User: How does this minibinder sit on its target, a YkgJ family cysteine cluster protein from Methanomicrobiales?

Target: MVHINRKPILSMVFTCAQCGQCCMYLGDYIVIDAKTGPYTFSCSCVSTNTPFHAVVDEDKRKFFDNDEFPRAHPHACPFLRPTNDGRIVCTIHETSPAQCKIYRCVVVRIYSGEKQVGYITGMGALHSDDPDLRSLYELCAKQIPQGDEERDEWFARYFEKHGYRTE

Starting design: GLSREEVVRRFVEFLSRYSTLFARIFEANTRAQPWRAFIDAILNGNEKLAEFYIHMFIGEFRDEVSEEMKEDFLEKVRELAREQ

Predicted starting complex, target first:
């Protein structure tokens, strides 16, 4: 008989909920120094005093051609744009600077049966409209271990102990 | 300047004014990214990088952080970084 140990699958890939909120005030820190082509830019990370080359992702160029959004949100990252389906996306995701790439937005997804009822973020926030899940989250705070791998695995086990399924 | 332990202690105390949960989440995650990079930015006196990461925190906790709290968070981060 094969014994299967429960292990969380850690993703090294940047995972973003594409809500735009983390990027809405980054315009003072991500600066376009020069446009070098229709969809290419020389940029600076003011916070680290480092240059980077930004290329608008090919599949997002139609959204990038929206001048109304940056006028309405002058403090937002200059590359942030809404899509037609209500998401707000980084249009340079592939070439984003390192300080953006270390951020992990969705690290644990939480399900009641087949329905996703919430998720845990990289800084440890719960996003959920389920009042029972929110109450469980508030009770767990003193016991959250240090470290990304232990934290994510601990959250998975904690919610599973209380009847939820996680990924 | 402030030690890592003093930065953590002061930020825990600050967050506790608004939410015990915020304070405990931060305290439990001081070695995890992106919180580790945030603390390192403060220890290096880098206000702009610390501000960059606090905006990410505000975005994650967007349902609990008001505009007034956001300004308080930014000013506290600047205060801590300036003590280096």
């Amino acid at each position: 008989m094969v014994h299967i140990n429960r292990k969380p699958i850690l993703s090294m890939v940047f995972t973003c909920a594409q809500c735009g909120q983390c990027c809405m005030y980054l315009g003072d820190y991500i600066v376009i120094d020069a446009k070098t082509g229709p969809y290419t830019f020389s940029c600076s990370c003011v916070s680290t005093n480092t240059p980077f080359h930004a290329v608008v992702d090919e599949d997002k160029r139609k959204f990038f051609d929206n001048d109304e959004f940056p006028r309405a949100h002058p403090h937002a990252c200059p590359f942030l744009r809404p899509t037609n389906d209500g998401r707000i996306v980084c249009t340079i995701h592939e070439t984003s600077p390192a300080q953006c790439k270390i951020y992990r937005c969705v690290v644990v997804r939480i399900y009641s049966g087949e329905k996703q009822v919430g998720y845990i973020t990289g800084m440890g926030a719960l996003h959920s409209d389920d009042p029972d899940l929110r109450s469980l989250y508030e009770l767990c705070a003193k016991q959250i271990p240090q470290g990304d791998e232990e934290r994510d695995e601990w959250f998975a086990r904690y919610f599973e102990k209380h009847g939820y399924r996680t990924e | 300047g402030l030690s890592r332990e003093e930065v953590v202690r002061r930020f825990v105390e600050f967050l506790s004014r608004y939410s015990t949960l915020f304070a405990r989440i931060f305290e439990a995650n001081t070695r995890a990214q992106p919180w580790r990079a945030f603390i390192d930015a403060i220890l290096n006196g880098n206000e702009k990088l610390a501000e960059f990461y606090i905006h990410m925190f505000i975005g994650e906790f967007r349902d609990e952080v008001s505009e007034e709290m956001k300004e308080d968070f930014l000013e506290k981060v600047r205060e801590l970084a300036r003590e280096q």

Advisor: Binder helix 4 lays F52, H55 and M56 against a patch including the target's Y25, L26, Y29 and Y103, while its E51 and E60 make hydrogen bonds. From helix 3, W35 holds target M123, and helix 2 lies along target Y137, A141 and I144. All structures and binding effects here come from computation, not measurement.

User: What does N29M/A32S/H55N do in the first round?

Advisor: Predicted affinity is essentially unchanged, so the start remains the working design. In helix 2, M29 trades a hydrogen bond to target R151 for packing, and loop residue S32 shifts toward that arginine. N55 loses target L26 but hydrogen-bonds to target Y29. Gains and losses may cancel.

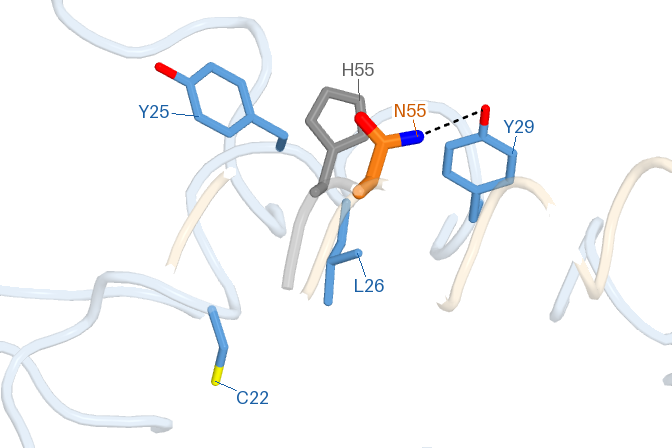
H55N beside target Y25, L26 and Y29, with the old side chain gray, the new one orange and the target blue. Each close-up shows one of several predicted models, with close polar atoms joined by dashes; some don't hold up in repeat predictions, and the text doesn't count them.

User: And N29R/E51I?

Advisor: It is predicted to bind more weakly and is dropped. R29 gains a salt bridge to target D152, but its bond to target R151 becomes mere packing between like-charged residues. I51 cannot hydrogen-bond to target Y29. Either swap could be responsible.

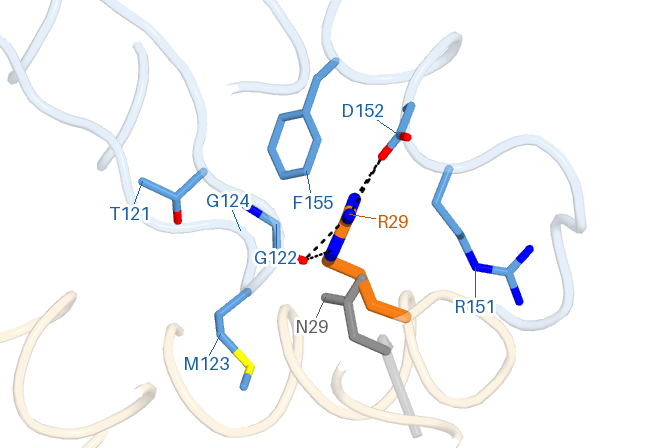
N29R with target G122, R151 and D152.

User: What about F52Y/F57I/R62Y?

Advisor: Predicted affinity falls, so the start stays. Y52 loses target C100, perhaps because its hydroxyl suits that largely nonpolar patch poorly. Nearby I57 still meets target M123, while loop residue 62 leaves target C19, Q21 and H127 for target Y25.

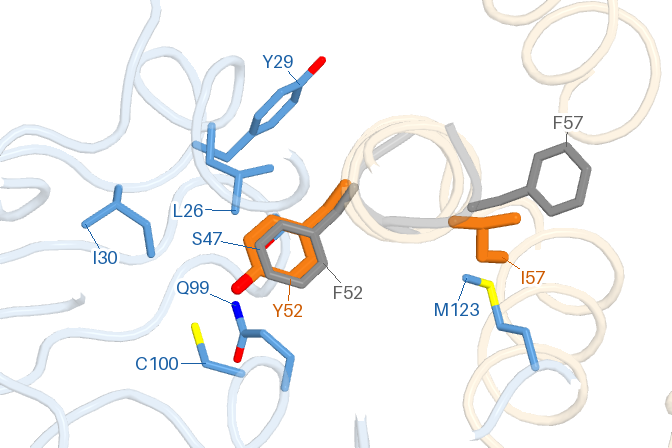
F52Y and F57I with target L26, Y29, C100 and M123.

User: How does Q33E/W35F/M56L fare?

Advisor: It is less likely to bind, by the model, and is set aside. F35 lacks the ring NH that lets tryptophan bond to the target's M123 backbone, a plausible cost. L56 keeps methionine's partners, and loop residue E33 settles against target I102.

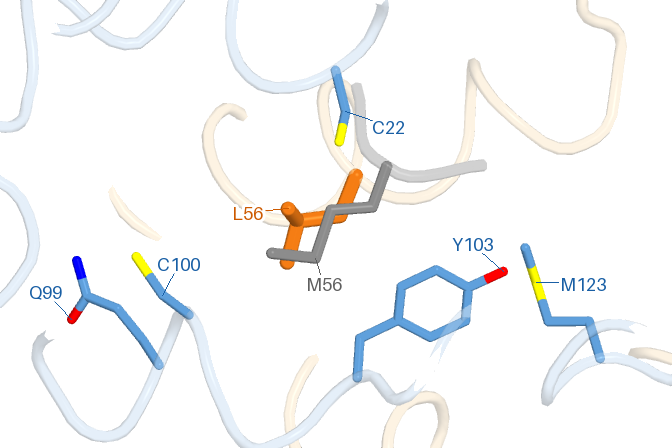
M56L among target C22, Y103 and M123.

User: What happens with H55N/K70R?

Advisor: This pair is predicted to bind more tightly and becomes the working design. N55 again hydrogen-bonds to target Y29. In helix 5, R70 rests against target Y25, which lysine only grazed, and a flat guanidinium group suits an aromatic ring. Neither swap appears alone, so they share the credit.

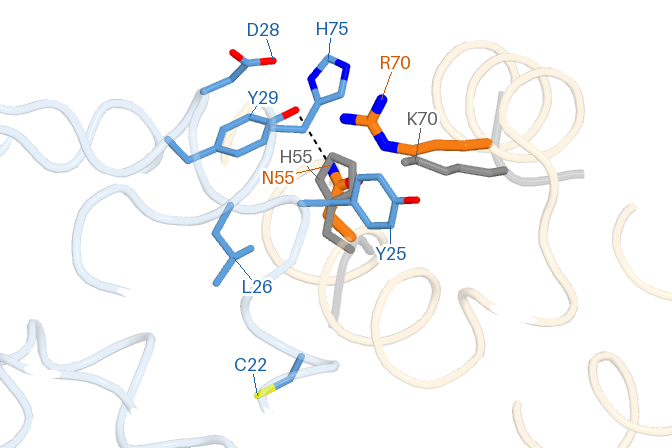
H55N and K70R around target Y25, Y29 and H75.

User: Building on that, A32L/N55L?

Advisor: Predicted affinity drops, and neither is kept. L32 touches target R151 just as alanine does. L55 packs against target Y25 and Y29 but cannot form the hydrogen bond, suggesting that a polar group serves better here.

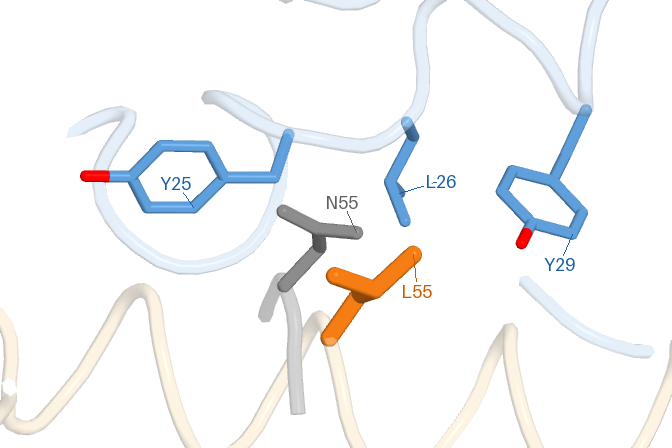
N55L beside target Y25, L26 and Y29.

User: What of R31E/L49V/E51D?

Advisor: It is far less likely to bind, by the model, and is discarded. No reliable placement emerges, so new contacts are unknown. In the working design, loop residue R31 touches target Q146, while helix 4's L49 and E51 meet target S47 and Y29. Charge reversal or shorter reach might matter.

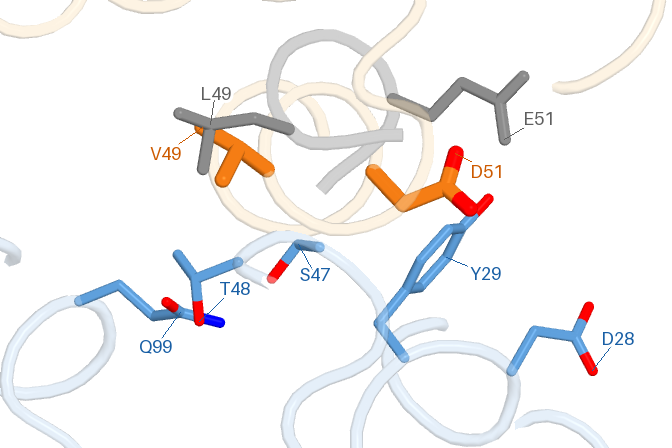
L49V and E51D, laid onto the earlier pose, near target Y29 and S47.

User: And L49R/E60L/E67K?

Advisor: The model predicts weaker binding, so the working design stands. L60 finds target M123 and A125 but forfeits glutamate's hydrogen bonds to target Y103, T121 and H127, the likeliest cost. R49 loosens from target S47, and K67 in helix 5 has no lasting partner.

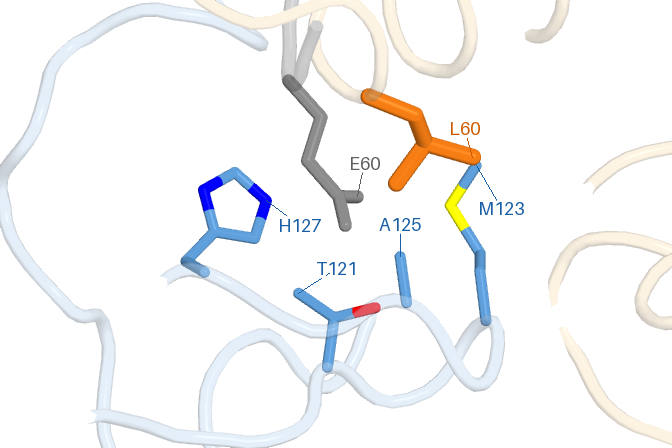
E60L with target T121, M123, A125 and H127, the old binder laid onto the new pose.

User: How about N29Q/M56L/G59H?

Advisor: Predicted affinity declines, and the swaps are dropped. Q29 preserves the bond to target R151, and L56 exchanges target L26 for M123. H59 adds bulk to helix 4 against target Q21 and C22, which may explain why the binder shifts position.

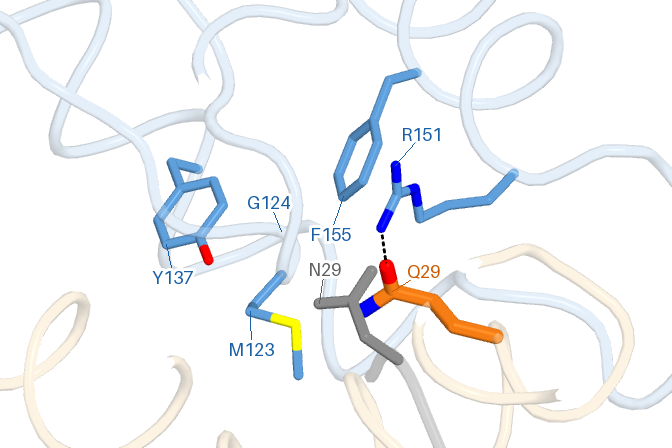
N29Q near target G124 and R151.

User: What does A28G/R70Y give?

Advisor: It is predicted to bind much more weakly and is not retained. G28 loses target A141, and glycine's flexibility may also unsettle helix 2. Y70 only brushes target Y25, where arginine sat snugly.

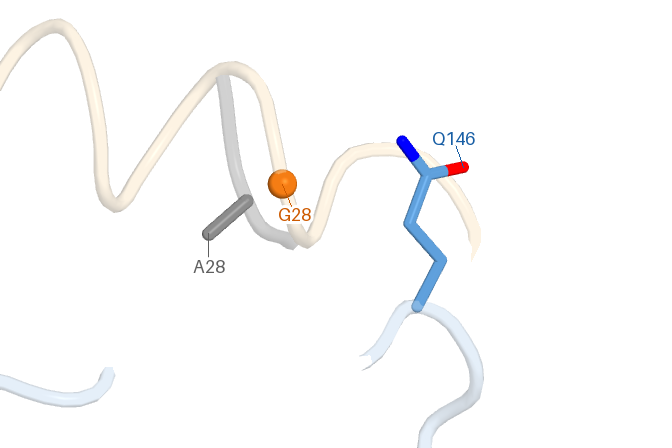
A28G near target Q146, the old binder laid onto the new pose.

User: And R36E/E51M/M56I?

Advisor: Predicted affinity holds about level, leaving the working design as it is. Position 36 in helix 3 stays clear of the target. M51 keeps packing on target Y29 without a hydrogen bond, while I56 adds target C22 and M123 as the pose shifts. That bond seems dispensable, unless the extra packing compensates.

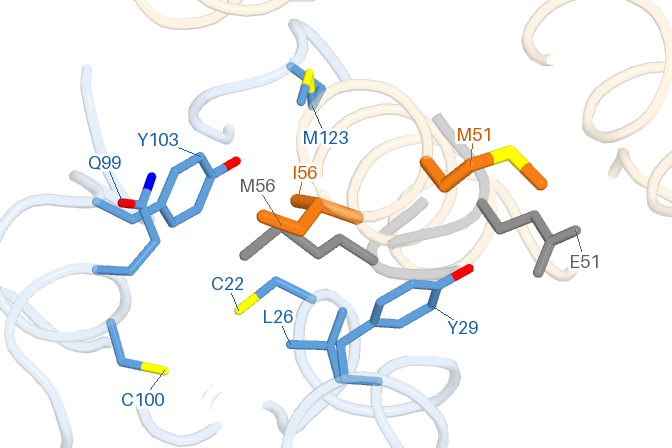
M56I and E51M with target C22, L26, Y29, Y103 and M123.

User: What comes of E27D/N29R/E51Y?

Advisor: Predicted affinity falls sharply, so it is discarded. R29 again bridges to target D152 at the expense of the R151 bond, and Y51 only packs on target Y29. D27 makes no stable contact, though aspartate may weaken helix 2. The contacts don't explain the size of the fall.

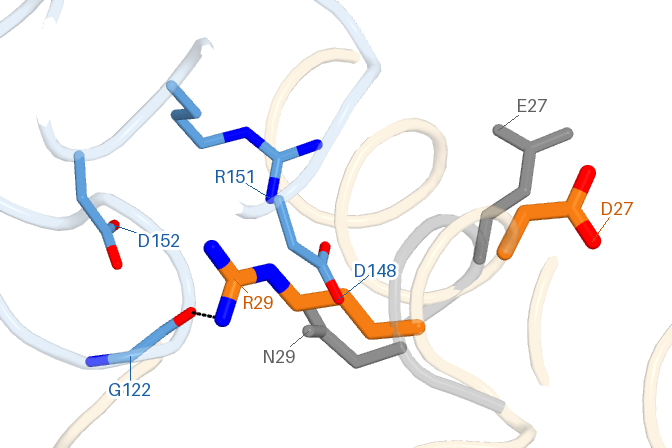
N29R and E27D near target G122, R151 and D152, the old binder laid onto the new pose.

User: What about R31W/K48E/F52L?

Advisor: By the model it is much less likely to bind, and it is dropped. Its placement is too uncertain to read. The swaps remove R31, which touches target Q146, reverse a charge at helix 4's edge, and take away the ring lying across target L26, Y29, I30 and Q99. Losing that ring is a reasonable suspect.

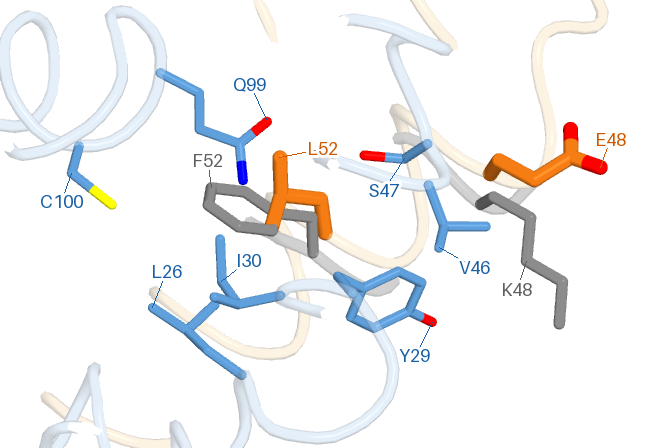
F52L and K48E with target L26, Y29, V46 and Q99.

User: How does E27P/A37Y/R62I do?

Advisor: Predicted affinity rises, making this the working design. From helix 3, Y37 reaches target I102, giving it a nonpolar partner that alanine could not supply. P27 skims target Q146, and I62 gives up arginine's contacts with target Q21 and M24. Binder R24 also gains a bond to the target's E138 backbone. The new packing may help, but no swap is isolated.

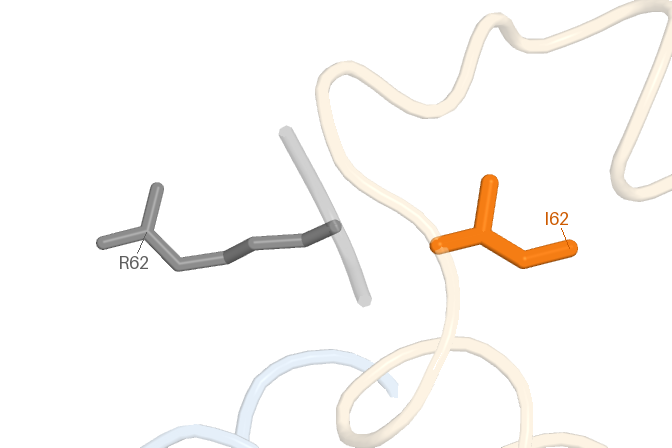
R62I, the old binder laid onto the new pose, with no target residue close enough to draw.

User: From there, A32E/I62K?

Advisor: Far weaker binding is predicted, and both are dropped. E32 touches target R151 but brings its negative charge close to target E150, so repulsion is a likely cause. K62 regains target Q21, while binder G59 loses its backbone bond to that residue.

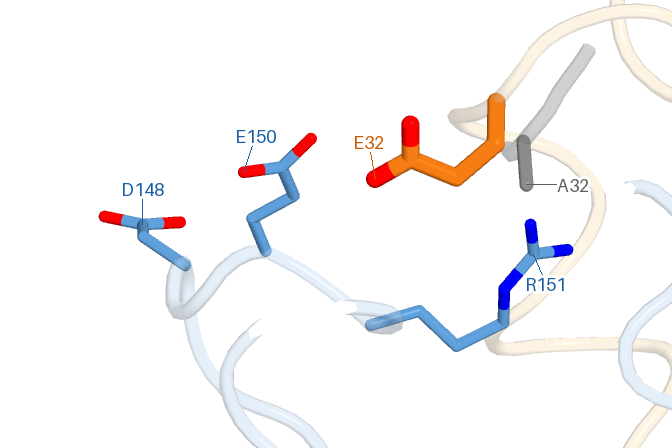
A32E among target D148, E150 and R151.

User: And P27R/W35Y?

Advisor: It is predicted to bind more weakly, so the working design stays. Y35 keeps both the packing and the backbone bond at target M123, and R27 finds no partner. Elsewhere, binder R24, N29 and G59 lose hydrogen bonds, hinting at a subtly altered fit.

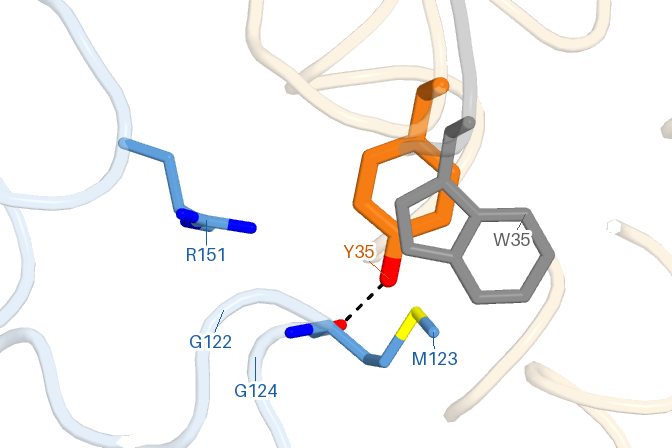
W35Y beside target G122, M123 and R151.

User: Which design comes out best?

Advisor: The one carrying E27P/A37Y/H55N/R62I/K70R. It is predicted to bind far more tightly than the start, with a confidently modelled interface.

Final design: GLSREEVVRRFVEFLSRYSTLFARIFPANTRAQPWRYFIDAILNGNEKLAEFYINMFIGEFIDEVSEEMREDFLEKVRELAREQ

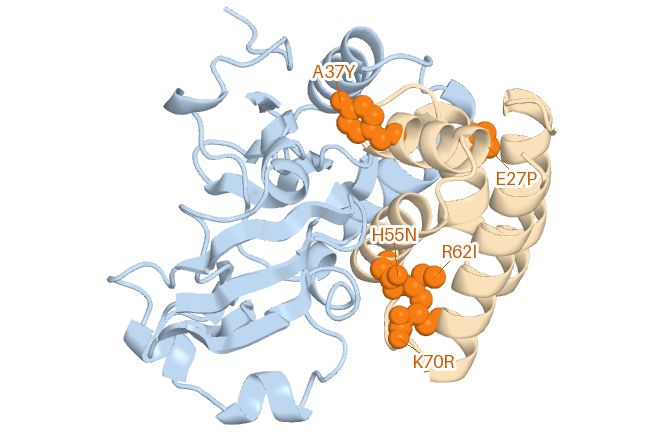
The final complex, target pale blue and binder pale orange, with side chains that differ from the start as orange spheres.

User: So what does this target want?

Advisor: The predictions favor a nonpolar core on the binder: phenylalanine at 52 against target L26 and Y29, methionine or perhaps isoleucine at 56 against target Y103, and tryptophan at 35 on target M123. Around it they favor glutamate at 60 for target T121 and H127, asparagine at 29 for target R151, and a long side chain at 51 against target Y29. Asparagine at 55 and arginine at 70 suit target Y25, and tyrosine at 37 covers target I102.

They disfavor acid at binder position 32 near target E150, glycine at 28, arginine at 29, bulk at 59 and leucine at 55 or 60. Since the swaps come in groups, each single-position preference remains an inference.